# Fitting a minibinder to a Bacillota histidine phosphatase family protein

A tryptophan sits among tyrosines and phenylalanines on this target, a histidine phosphatase family protein from Bacillota, forming an aromatic surface with polar loops nearby.

Target sequence: MKLFVVRHGETEANLAKRYLGHSDSPLTEAGTTQVRHVATRLKTEGITGIYSSDLARSIASASFLSRNIGIPVIKDSRLRELDFGVFDFMTYVEALNAYPQEVRSWYDDWEHSFPPQGESLSALQQRVHSFLSMLVRKNHKVVALYTHGGVCDLLLSEASGRSFVASQSRPGQCFELLLLPTCQGWQLHSY

Starting binder: MSKIKKRLIKVLKKNGVDVEEIEEYLEKLEKEEGDEIKFLDKIASFLSDKGFSDLAIFLILSMAP

Predicted starting complex, target first:
Amino acid sequence: MKLFVVRHGETEANLAKRYLGHSDSPLTEAGTTQVRHVATRLKTEGITGIYSSDLARSIASASFLSRNIGIPVIKDSRLRELDFGVFDFMTYVEALNAYPQEVRSWYDDWEHSFPPQGESLSALQQRVHSFLSMLVRKNHKVVALYTHGGVCDLLLSEASGRSFVASQSRPGQCFELLLLPTCQGWQLHSY
Amino acid sequence: MSKIKKRLIKVLKKNGVDVEEIEEYLEKLEKEEGDEIKFLDKIASFLSDKGFSDLAIFLILSMAP
């Protein structure tokens, strides 16, 4: 199964350098242009399924492809960005000032530590893997996934073997991955 | 600021990031910005402009102090 993984378009919160987890922010005019361009590029790729995070910025981004090819968007909360908890909609400096111990505590256990009222990277990984385990059993050759920067970084890291923090995904960027079934699971590769 | 710069570059190199542009920016910023909080804020903005995700930036900056 070929995957076109799309990071949603630029939002107003992105311009303000605010972390977005489960809070929402509208796409900018530039963000709308980014995802229209992706939708035009993907129009001829033979896509038979469109999956998106159920967060509004991701649905809005996926809607352009859905209209172009006449395929409905399937929402799945397992494609959401990290739940930043109390850090949601903060800048780094605001989070550091309000929760200095919690921001600094990620140093030694960042995979299992989490923002207060949020989730860990390990929890994000588990729900994304659950989604892939469901998706690989579907009868599709080519699928589009609309999601967020943290999920893009995870998928790229697992497909390439590169470090999670080394991934660079711009708003509206589209990545091509290969999802292969195995006896009791799946493998993810760079295409 | 020198300590933060050195730790940040070490973290990025360890993770396979090409640091040339980032290091040049940090050297310029270190000379211009004396406030640690404003220094971190400008680094976050620079990394965002380079295409790092919000989660990646948060992790990178949390590893630097």

The 65-residue binder meets that tryptophan, Trp106, through Leu55, Phe58 and Leu59 on its fourth helix. Every structure and binding effect described here is computed, not measured. Each variant is built on the incumbent, the best design so far, and compared with it.

## S45Y + D49Q + K50D

What happens when the binder's third helix has its charges rearranged and gains a tyrosine?

Prediction: affinity is lower. Binder Tyr45 touches target Lys17 as serine did, and Asp50 keeps a backbone hydrogen bond to target Arg170. Neutral Gln49, however, gives up aspartate's salt bridge to Lys17, a plausible cost.

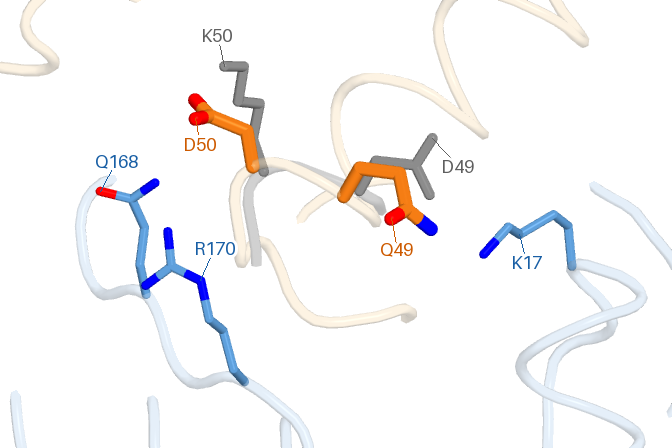
K50D and D49Q near target Lys17, Gln168 and Arg170, with old side chains gray, new ones orange and target residues blue. Here and below, any dashes link polar atoms that lie close in one sampled model; the discussion ignores those that don't recur across predictions.

## L40M + F58A + S62L

Can the binder trade a ring at 58 for leucine at 62, with methionine at 40?

Prediction: affinity falls. Binder Met40 still meets target Tyr92, and Leu62 gains target Val103 and Tyr107. But Ala58 cannot reach target Phe87, Tyr92, Ala95 or Val103, probably leaving the aromatic pocket underfilled.

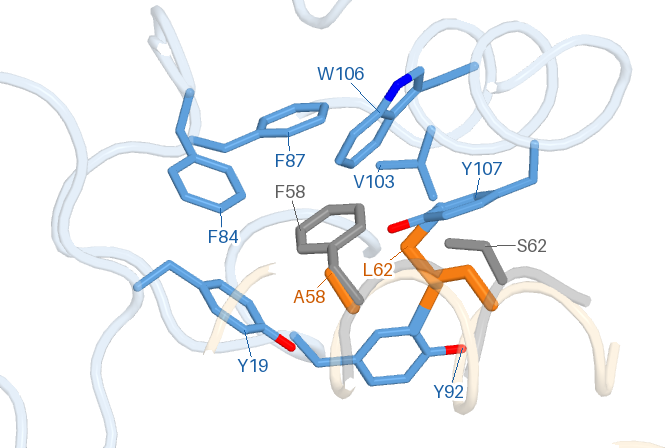
F58A and S62L among target Tyr19, Phe87, Tyr92, Val103, Trp106 and Tyr107.

## G51N + I60A

What if the binder's loop glycine grows while Ile60 shrinks?

Prediction: this variant has lower affinity. Binder Asn51 rests against target Arg170 but lacks glycine's backbone hydrogen bond to target Ser169. Ala60 loses touch with target Val165. Either loss could be responsible.

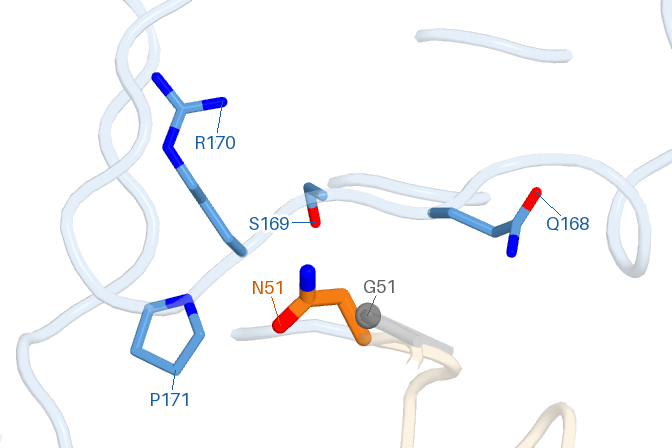
G51N beside target Gln168, Ser169 and Arg170.

## F58I + I60M

How do two hydrophobic swaps in the fourth helix fare?

Prediction: affinity drops. Binder Met60 stays on target Val165, while Ile58 loses target Ala95 and Val103. A branched side chain may fit the pocket less well than a flat ring, though neither mutation is tested alone.

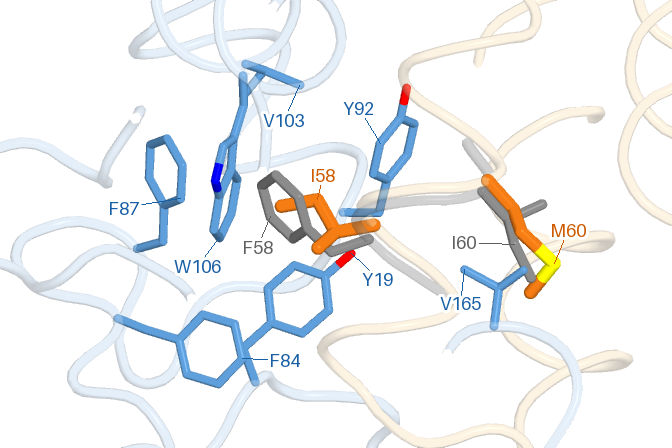
F58I and I60M with target Tyr19, Phe87, Tyr92, Trp106 and Val165.

## I37F + G51Q

What do larger side chains at 37 and 51 do?

Prediction: affinity falls sharply. Binder Ile37 and Gly51 previously met target Val93 and Ser169, respectively, but the variant cannot be placed reliably. The loop may need glycine's compactness or flexibility, although Phe37 could also be the problem.

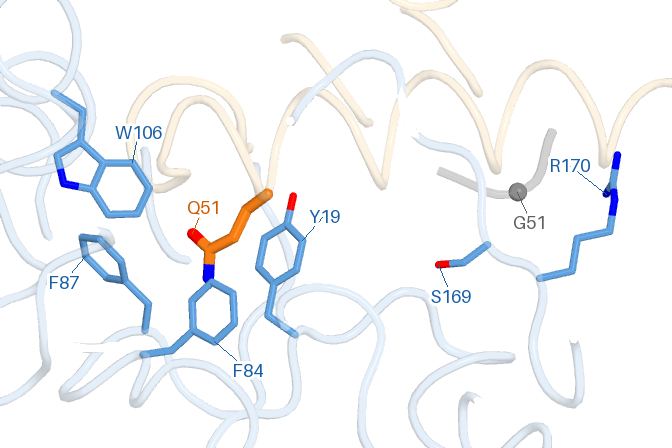
G51Q near target Ser169 and Arg170, with the variant overlaid on the earlier design's pose.

## N15Y + I37L + F58M

What follows from methionine in the pocket, with tyrosine at 15 and leucine at 37?

Prediction: affinity is essentially unchanged. Binder Tyr15 still hydrogen-bonds to target Ser163, now through its backbone, and Leu37 keeps target Val93. Met58 touches the same residues as Ile58 did, so contacts alone do not explain the different outcomes. Methionine's flexibility may help.

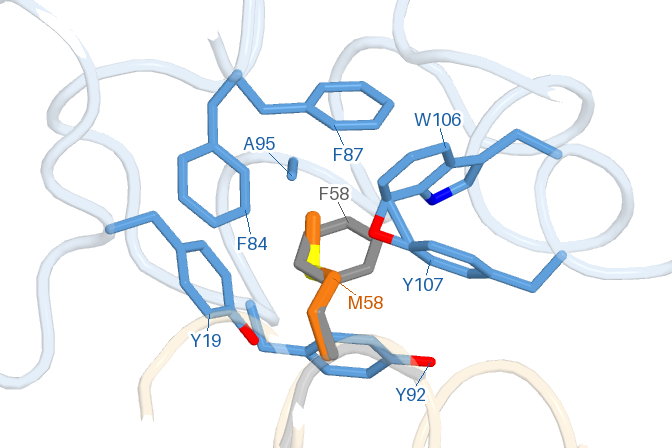
F58M among target Tyr19, Phe87, Tyr92 and Trp106.

## F52L + L55Y

What if one position loses a ring and another gains one?

Prediction: affinity is much lower. Binder Leu52 retains target Gln168. Tyr55 exchanges target Gly150 for Leu121 and hydrogen-bonds to the backbone of target Trp110, while binder Leu59 leaves target Val165. A bulky, polar-tipped ring may unsettle this hydrophobic recess.

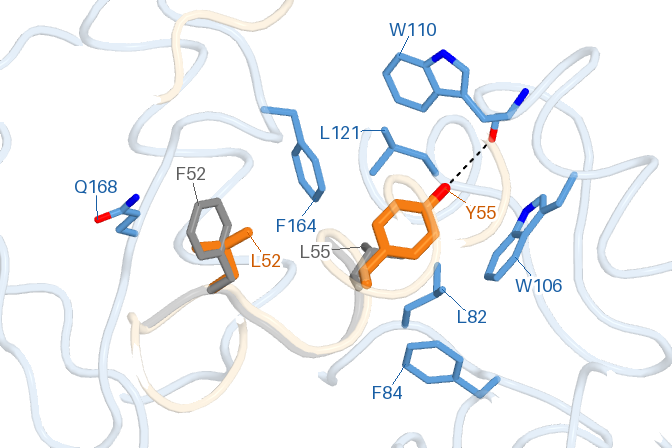
L55Y and F52L with target Leu82, Trp106, Trp110, Leu121, Phe164 and Gln168.

## L55I + M63A

How does isoleucine at 55 fare alongside alanine at 63?

Prediction: affinity holds about level. Binder Ile55 keeps target Leu82, Phe84 and Phe164, trading Trp106 and Gly150 for Leu121. Ala63 touches target Tyr107, whereas methionine touched Trp110. The recess seems to accept another aliphatic side chain of leucine's size.

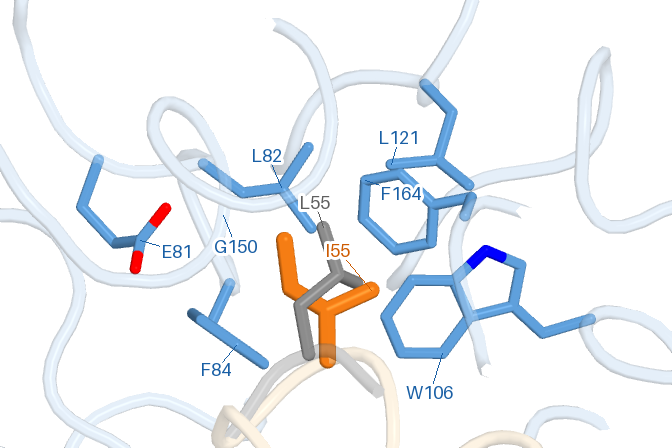
L55I among target Leu82, Phe84, Trp106, Leu121 and Phe164.

## I57W + L61Y

What do two more aromatic side chains bring to the fourth helix?

Prediction: a large fall in affinity. In the incumbent, binder Ile57 grazes target Tyr19 and Leu61 lies against target Tyr92. The variant has no dependable pose, so crowding is only a guess.

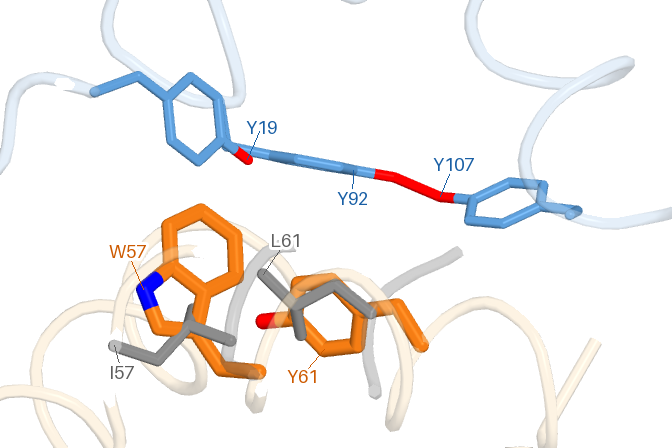
L61Y and I57W near target Tyr19, Tyr92 and Tyr107, with the variant overlaid on the earlier design's pose.

## L40Y + F58A

What happens with a ring added at 40 and removed at 58?

Prediction: affinity is lower. Binder Tyr40 meets target Leu96 instead of Tyr92, and Ala58 retains only target Tyr19 and Trp106. Both Ala58 variants fare worse, suggesting that the pocket needs filling.

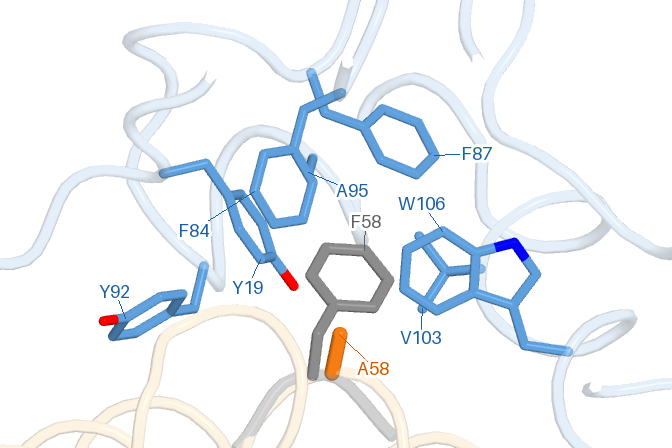
F58A facing target Tyr19, Phe87, Tyr92, Val103 and Trp106.

## V11F + K50N + P65I

What comes of larger hydrophobic residues near both ends, plus asparagine at 50?

Prediction: affinity rises sharply. Binder Phe11 reaches target Val165, where valine made no lasting contact. Ile65 settles against target Leu96 and Arg104, whereas proline only brushed Tyr92. Binder Ser62 also gains hydrogen bonds to target Tyr92. The added contacts apparently outweigh the loss of position 50's backbone hydrogen bond to target Arg170. This variant becomes the incumbent, carrying all three mutations forward.

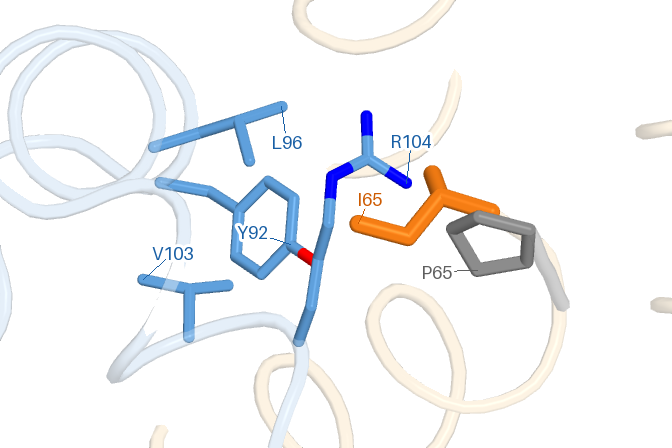
P65I beside target Tyr92, Leu96, Val103 and Arg104.

## S53A + L55K + L59V

How does lysine at 55 fare, flanked by smaller residues at 53 and 59?

Prediction: affinity is far lower. Binder Lys55 hydrogen-bonds to the backbone of target Trp110, but burying its charge beside target Leu82 and Phe164 is probably costly. Val59 loses target Phe164 and Val165, and Ala53 can bond to target Asp153 only through its backbone.

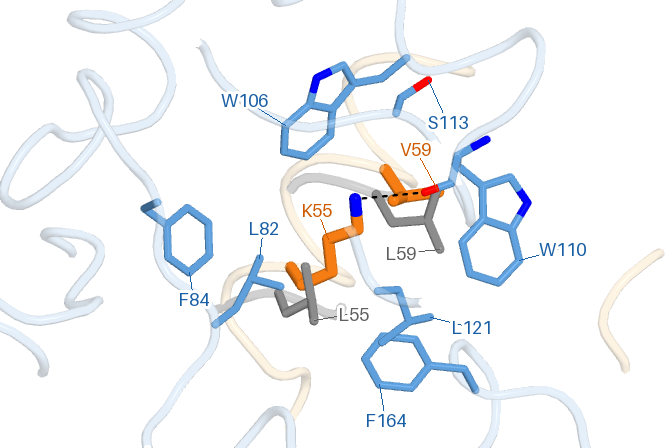
L55K and L59V among target Leu82, Trp106, Trp110 and Phe164.

## F11Q + I65V

What if position 11 turns polar and position 65 shortens?

Prediction: affinity falls. Binder Gln11 lets go of target Val165, while Val65 loses target Leu96 and only skims Arg104. This supports a role for hydrophobic reach at the ends, without separating the two positions.

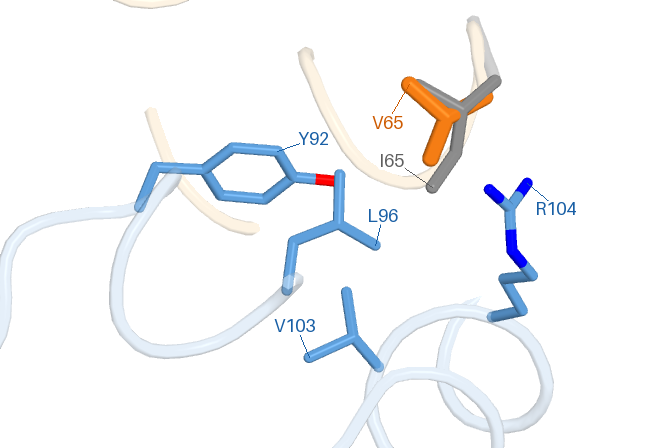
I65V near target Tyr92, Leu96, Val103 and Arg104.

## I37N + F58H

What happens when two hydrophobic interface residues become polar?

Prediction: affinity is higher. Binder Asn37 keeps contact with target Val93. His58 preserves phenylalanine's packing on target Tyr19, Phe87, Tyr92, Val103 and Trp106, and adds a hydrogen bond to Tyr19. A flat ring with a partnered nitrogen plausibly suits this pocket, though Asn37 may contribute. Both mutations pass into the new incumbent.

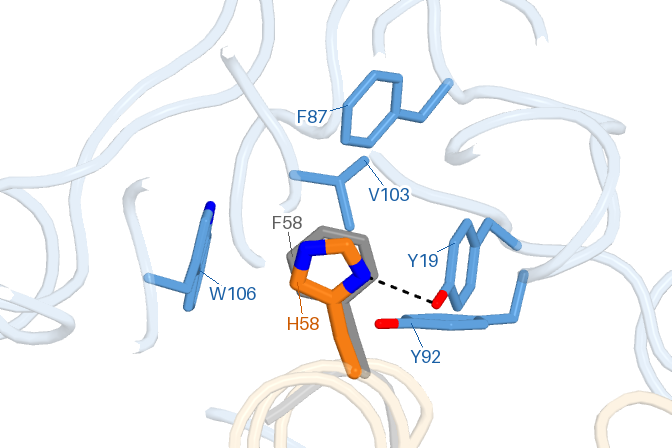
F58H among target Tyr19, Phe87, Tyr92, Val103 and Trp106.

## N15Q + E36R + I60V

What do two conservative swaps and a charge reversal do?

Prediction: affinity barely moves, and the incumbent stays. Binder Gln15 keeps the hydrogen bond to target Ser163, Val60 still touches target Val165, and position 36 has no stable target contact with either charge.

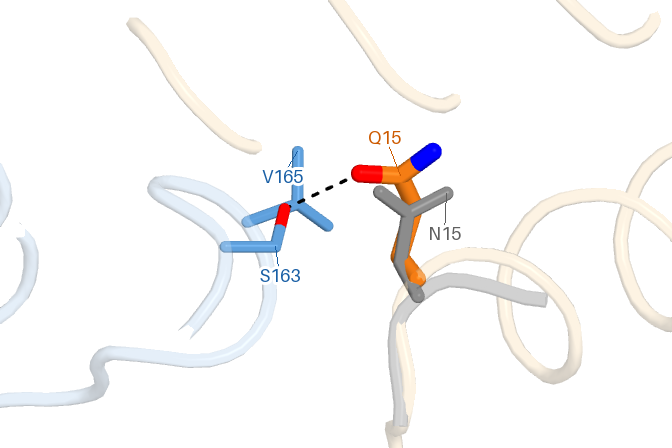
N15Q beside target Ser163 and Val165.

## What this target wants

The best design carries V11F + I37N + K50N + F58H + P65I. Its modelled interface is confident, and its predicted affinity is far higher than the starting binder's.

Final binder: MSKIKKRLIKFLKKNGVDVEEIEEYLEKLEKEEGDENKFLDKIASFLSDNGFSDLAIHLILSMAI

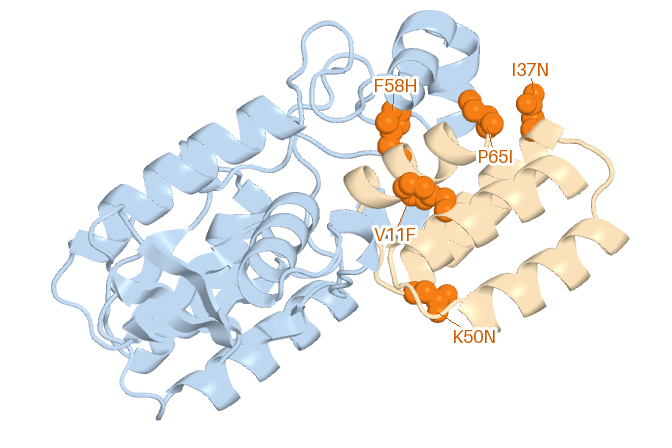
The final complex, with the target pale blue, the binder pale orange and side chains that differ from the start as orange spheres.

The predictions favor an interface centered on the binder's fourth helix: leucine or isoleucine at 55 against target Leu82 and Phe164, and a pocket-filling residue at 58, with histidine bonding to target Tyr19 in the best design. At the edges, they favor Phe11, Leu59 and a hydrophobic residue at 60 around target Val165, and Ile65 against target Leu96 and Arg104. The polar contacts to keep are binder Asp49 with target Lys17, Gly51 with target Ser169, Ser53 with target Asp153, and Ser62 with target Tyr92.

They disfavor alanine at 58, tyrosine or lysine at 55, replacing Gly51, and paired large aromatics at 57 and 61. Every mutation came with others, so these preferences remain inferences.